# Nanobody replacements against a Spirochaetaceae acylphosphatase

The target is acylphosphatase from a Spirochaetaceae bacterium.

Target sequence: MDEKPVKAFTATVTGRVQGVGFRFSTQRKAKELGLSGFVQNRMDGAVRVVAEGNPEALSLLATWLSKGPPGAFVRNVHIENHQPHGSYNGFTVEF

Starting nanobody, numbered sequentially rather than by an antibody scheme: QVQLVESGGGSVQAGGSLRLSCAASGQTSSIKLVGWFRQAPGKEREGVAALIPDLDIPYYADSVKGRFTVSLDNAKNTVYLQMNSLKPEDTALYYCAAARSATINRIRESDFDYWGQGTQVTVSA

Folding the sequences together gives this model.
């Protein structure tokens, strides 16, 4: 693999998305896709996902976030692109 | 202010293909999402496909997955909709739309700020 473009986004996931295993499931999916970053619950009830890696993997994560785990009801997934930070060690659940 | 101009519509037999274009001008750096909508006679306008230009992340309605592909030419500020395996039910007026923020899990009219005039696609049996 001679070239590996790295992109990054922050997704804000709204709906019935806290208390349903969303963060754990997101971490599992992101690790499966080889992405780095983190997921955290927000005080307003949203889930925030910061992800960096291969653009195809990012697209798959975004698609997955639109559904979430069983028990979730995803209303909106808002995506903001940004420059990769490059310092994340794996994909973590943050508080 | 952003202006959007669609082109490439026309008539084709079922099973055929068409490529629609959406040329953007004006303050195009503010565009975070580009979408395609369609409106068949007697129906409400529905979302077909969308693309986050900065990430090249596409999203499709279930009715067109596998048949339609959205893509971007950054140099020309132009988004394309490649429509393959066309069916008579794809007959509609197709609109290009753009938004200043990217919400991707649904392709809803209310999320889009700028609209083109539309280009007609007619698919005969």

Every structure and binding outcome here is computed, and none has experimental backing.

## CDR2 and the target face around F9 and N81

Status of D54E: predicted affinity is retained from the incumbent, the best design so far. The binder's D54 hydrogen-bonds to and rests against target N81. Glutamate, one carbon longer, keeps both interactions and adds a hydrogen bond from its backbone to target K7. That brings no evident gain, and the starting design stays.

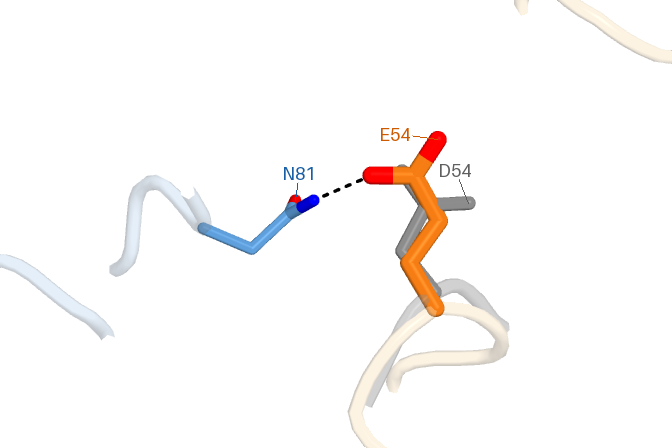
D54E beside target N81, with the old side chain gray, the new one orange and target residues blue. Dashes in these pictures mark polar contacts in a single prediction; the text counts only contacts that most of the models share.

Once I57V is made, the binder is expected to grip the target more loosely than the incumbent does. I57 in CDR2 lies against target F9 and S59. Valine is a carbon shorter and may fill that space less well, though the candidate yields no reliable pose to confirm this. I57 stays.

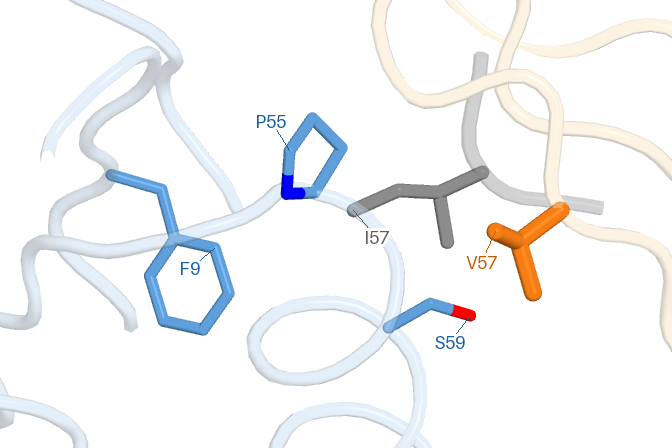
I57V with target F9, P55 and S59.

## CDR3 and the neighboring loops

With A102L, T103A and I104Q in place, the binder appears in the model to underperform the incumbent by far. In the incumbent, A102 and I104 pair backbone to backbone with target I79 and V77, like adjacent strands of a sheet. T103 leans on target N76, and the I104 side chain meets target A62, V77 and I79. The candidate cannot be placed reliably and is dropped. Added bulk at 102, a trimmed 103 or polarity at 104 could each contribute.

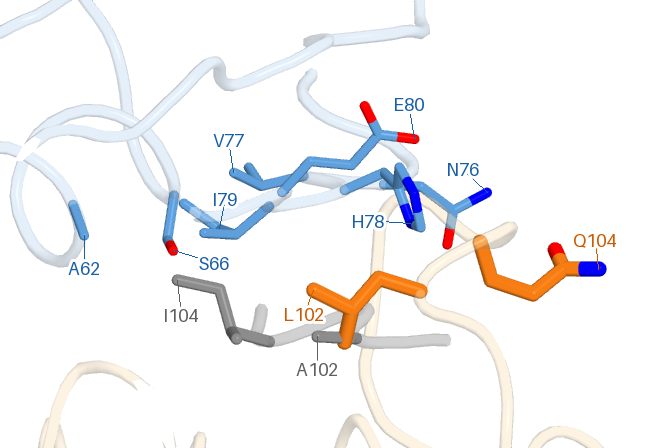
A102L and I104Q, overlaid on the earlier pose, with target A62, S66 and N76 through E80.

S101K, when placed in the incumbent, leaves predicted binding about where it was. S101 in CDR3 only grazes target H78, and the long, flexible lysine finds no lasting partner. Little is lost or gained, so serine remains.

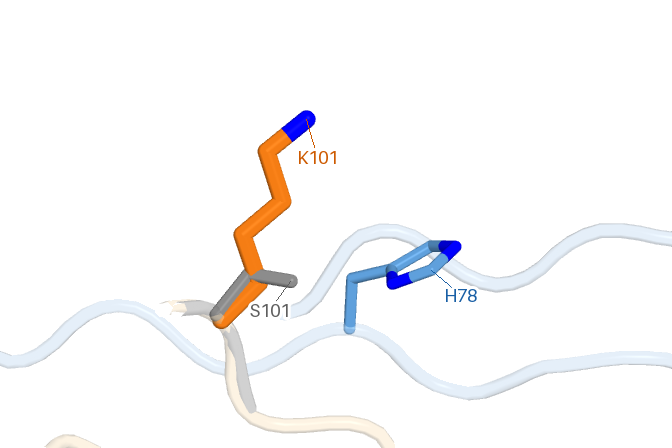
S101K near target H78.

So, the P58L, Y59G and T103L candidate versus the incumbent: the candidate is predicted to bind more weakly. The binder's P58 and Y59 merely brush target S59 and S66, while T103 rests on target N76. Removing a proline and introducing a glycine could loosen CDR2, but no dependable pose emerges and the three effects cannot be separated. None is kept.

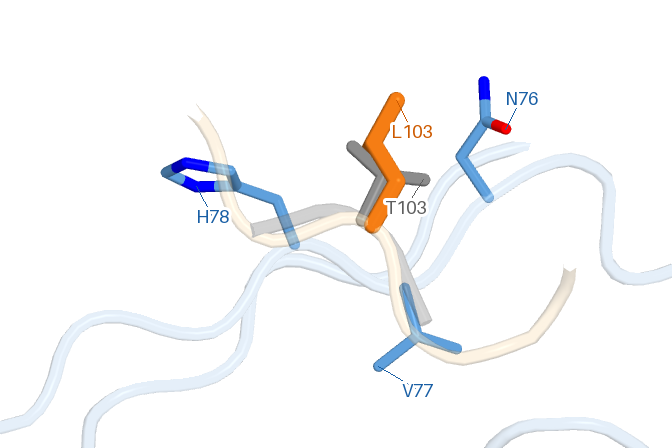
T103L with target N76, V77 and H78.

Evaluating T28I, V34F and D111N suggests essentially unchanged predicted binding. Positions 28 and 34 in CDR1 and 111 in CDR3 make no persistent target contact before or after, which probably explains the indifference. The incumbent stands.

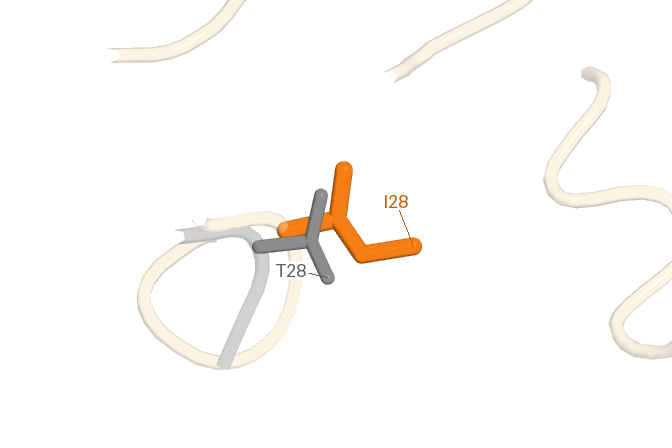
T28I, with no target residue close enough to draw.

Status of A102L alone: predicted affinity is sharply diminished versus the incumbent. The backbone of A102 hydrogen-bonds to target H78 and I79, and with leucine there is no trustworthy pose. Such close backbone pairing probably leaves little room for a large side chain. This replacement could by itself account for the earlier loss with T103A and I104Q. Alanine stays.

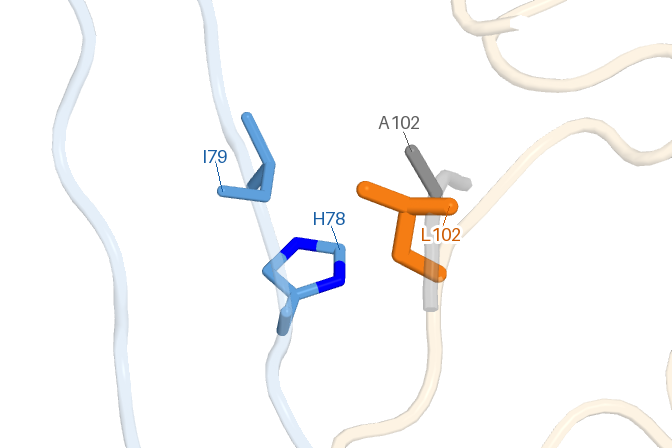
A102L, overlaid on the earlier pose, with target H78 and I79.

## CDR2 beside target I79 and N81

Once I52Y is made, the binder is expected to grip the target far more tightly than the incumbent does. I52 offers only nonpolar contact with target I79. Tyrosine preserves that and adds a hydrogen bond to target N81. Nearby, the binder's L55 leaves target N81, settles against target P55 and L58, and gains a backbone hydrogen bond to target S59. A ring with a polar tip seems well suited to a spot where nonpolar and polar residues adjoin. This candidate becomes the incumbent.

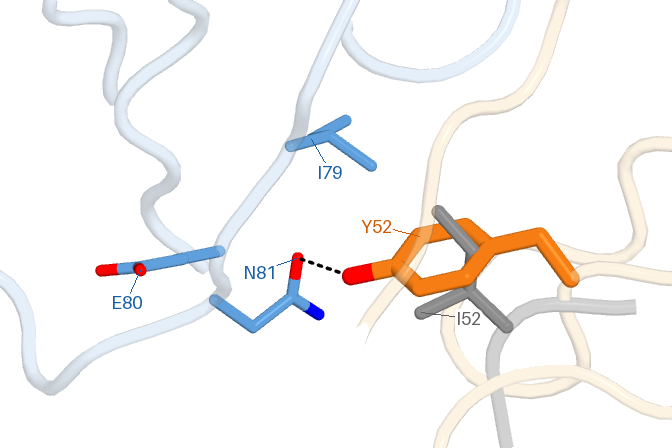
I52Y with target I79, E80 and N81.

With Y52E, T103N and R106N in place, the binder is predicted to fall far short of the incumbent. Y52 bridges target I79 and N81, while T103 and R106 both touch target N76, R106 also through a hydrogen bond. Putting a charge where the ring covers I79 is a plausible cost, but the CDR3 replacements may matter too. The candidate has no reliable pose and is discarded.

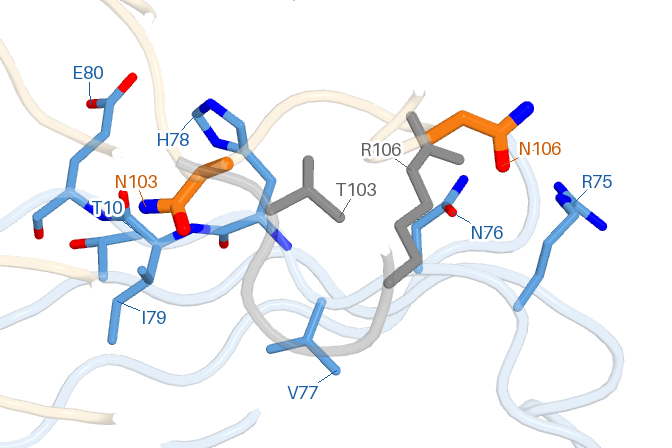
T103N and R106N, overlaid on the earlier pose, with target T10 and R75 through E80.

D54E, when placed in the incumbent that now carries Y52, shifts predicted binding strongly for the better. Here D54 touches target N81 without hydrogen-bonding to it. E54 keeps that contact and adds a backbone hydrogen bond to target K7, while Y52 gains closer contact with N81 and a hydrogen bond to its backbone. The same replacement is neutral beside I52, so its value seems to lie partly in helping tyrosine settle. E54 is carried forward.

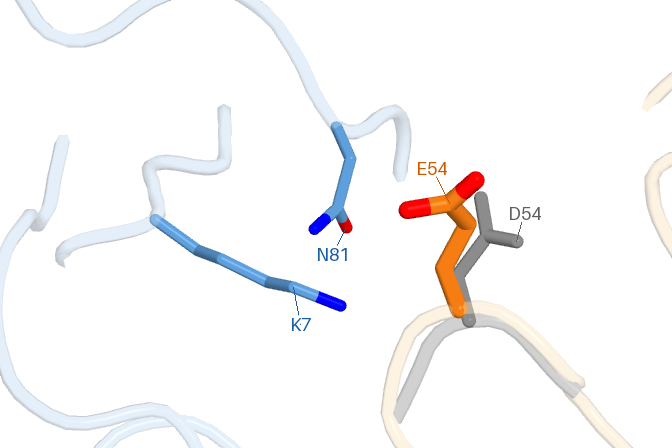
D54E with target K7 and N81.

## The strand from target R75 to I79 and its surroundings

So, the Y59W, S101K and T103I candidate versus the incumbent: the candidate is predicted to bind more tightly. K101 now lies against target H78, which serine hardly reaches. I103 retains the contact with target N76 and extends to H78 as well. The binder's position 59 has no stable contact either way. Meanwhile R106 gives up target N76 and moves against the similarly charged target R75. Better coverage of H78 is a reasonable explanation, though no single replacement can be credited. All three enter the incumbent.

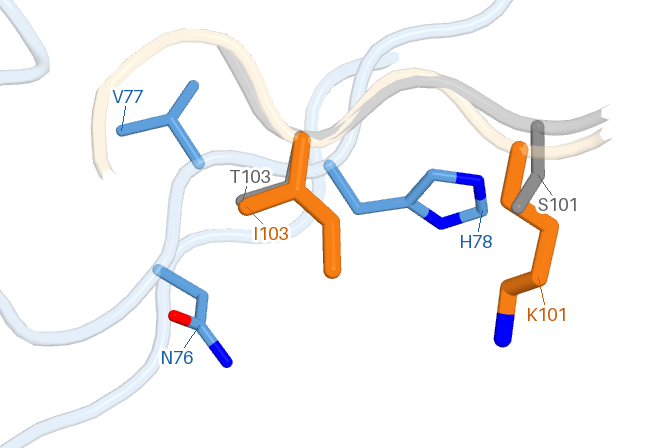
T103I and S101K with target N76, V77 and H78.

Evaluating N105H suggests much poorer predicted binding. N105 in CDR3 hydrogen-bonds to the backbone of target R75 and V77 and nestles against N76 and V77. A compact amide can both donate and accept hydrogen bonds along an exposed strand edge, and the bulkier ring probably cannot reproduce that geometry. The model finds no convincing pose, and asparagine stays.

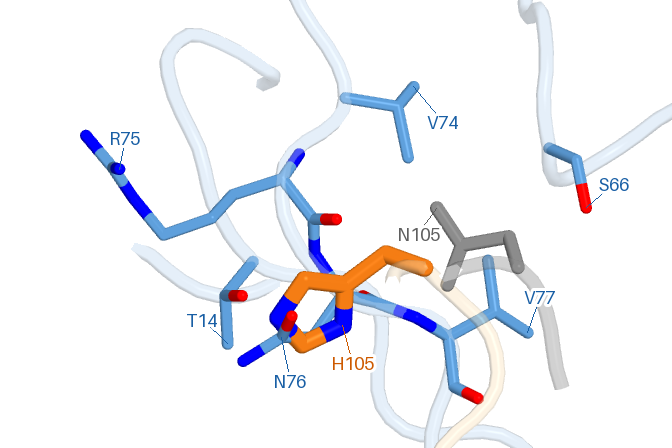
N105H, overlaid on the earlier pose, with target T14, S66 and V74 through V77.

Status of L55M, I103T and R106K: predicted affinity is greatly diminished versus the incumbent. The binder's L55 sits on a nonpolar patch of target F9, P55 and L58. I103 spans target N76 and H78, and R106 touches target R75. Flexible methionine may fit the patch less snugly, and threonine may surrender H78. Threonine is tolerated in earlier incumbents, however, and without a reliable pose the cause stays unresolved. The set is dropped.

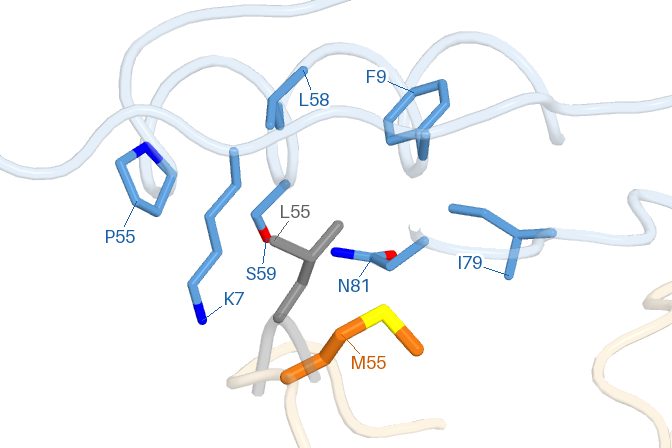
L55M, overlaid on the earlier pose, with target K7, F9, P55, L58, S59, I79 and N81.

Once R106Q is made, the binder is expected to grip the target about as tightly as the incumbent does. Glutamine removes the positive charge beside target R75 and replaces side-chain packing with a hydrogen bond to that residue's backbone. The binder's R108 also regains a hydrogen bond to target N76. The gains and the lost packing may roughly cancel, and R106 stays.

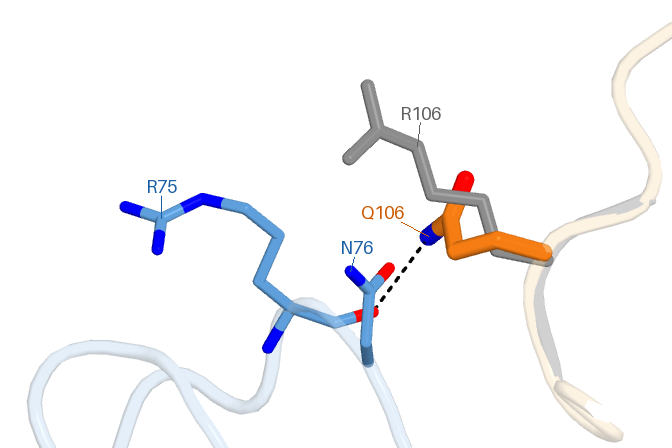
R106Q with target R75 and N76.

With R100E, I103S and R106E in place, the binder appears in the model to trail the incumbent by a wide margin. R100 has no lasting target contact, I103 covers target N76 and H78, and R106 adjoins target R75. Glutamate at 106 might be expected to attract R75, yet the candidate has no dependable pose. The small serine or the two charge reversals in CDR3 could be responsible. None is retained.

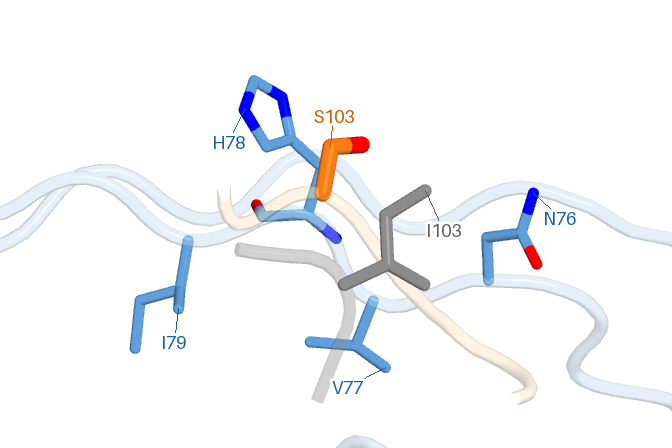
I103S, overlaid on the earlier pose, with target N76 through I79.

E54L, when placed in the incumbent, shifts predicted binding strongly for the worse. E54 in CDR2 rests on target N81 and reaches target K7 through its backbone. Leucine has the same backbone groups, so the contacts alone do not explain why a reliable pose is lost. This polar corner may prefer an acidic side chain, as both aspartate and glutamate are tolerated. E54 stays.

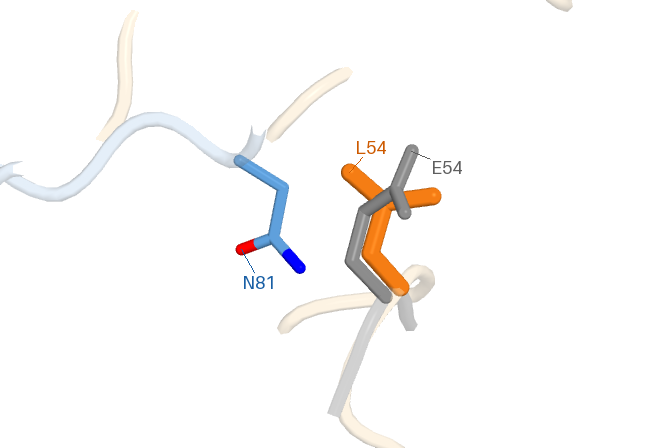
E54L, overlaid on the earlier pose, beside target N81.

So, the I57S, I104Y and N105I candidate versus the incumbent: the candidate is predicted to bind far more weakly. I57 touches target S59, I104 fits against target A62 and V77, and N105 bonds to the target backbone. Isoleucine at 105 cannot make side-chain hydrogen bonds, tyrosine may crowd position 104, and serine offers less surface at 57. With no credible pose to separate these possibilities, all three are set aside.

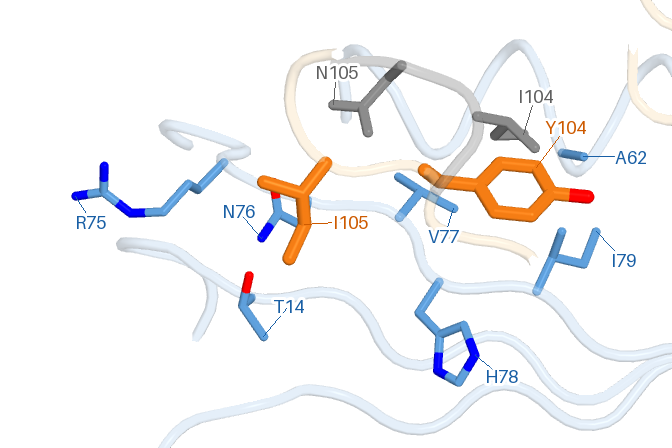
I104Y and N105I, overlaid on the earlier pose, with target T14, A62 and R75 through I79.

Evaluating I104L suggests poorer predicted binding. Leucine keeps the backbone pairing with target V77, but its side chain trades target A62 and V77 for I79. The binder's N105 picks up target S66, while R106 loses touch with target R75. Because the two isomers are equally large and similarly nonpolar, the position of the branch probably matters. I104 stays.

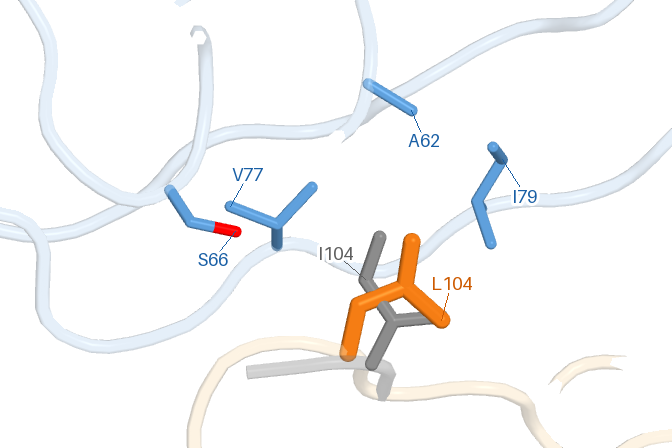
I104L with target A62, S66, V77 and I79.

## The whole interface

The best design carries I52Y, D54E, Y59W, S101K and T103I. It has a confidently modelled interface and is predicted to bind far better than the starting nanobody.

Final sequence: QVQLVESGGGSVQAGGSLRLSCAASGQTSSIKLVGWFRQAPGKEREGVAALYPELDIPWYADSVKGRFTVSLDNAKNTVYLQMNSLKPEDTALYYCAAARKAIINRIRESDFDYWGQGTQVTVSA

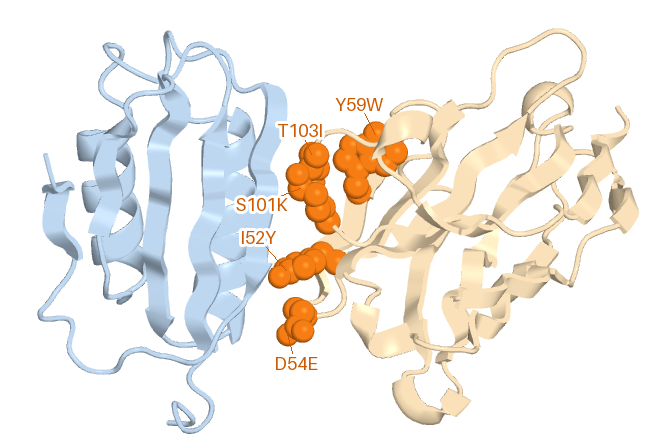
The final complex, with the target pale blue, the binder pale orange and side chains that differ from the start as orange spheres.

The predictions favor a CDR3 that pairs with the target strand at V77 and I79. That calls for a small residue at binder position 102, isoleucine at 104 against target A62 and V77, and asparagine at 105 for the target backbone. K101 and I103, favored as part of a set with W59, cover target H78. Position 106 accepts arginine or glutamine.

In CDR2, the predictions favor tyrosine at 52 to span target I79 and N81, together with glutamate at 54. The binder's L55 covers target F9, P55 and L58, although it is never varied alone, and I57 rests on target S59.

The replacements to avoid, by prediction, are leucine at 54, 102 or 104, valine at 57 and histidine at 105. Even a replacement of similar chemistry can cost predicted affinity, and one that is neutral at first can help once its neighbor changes.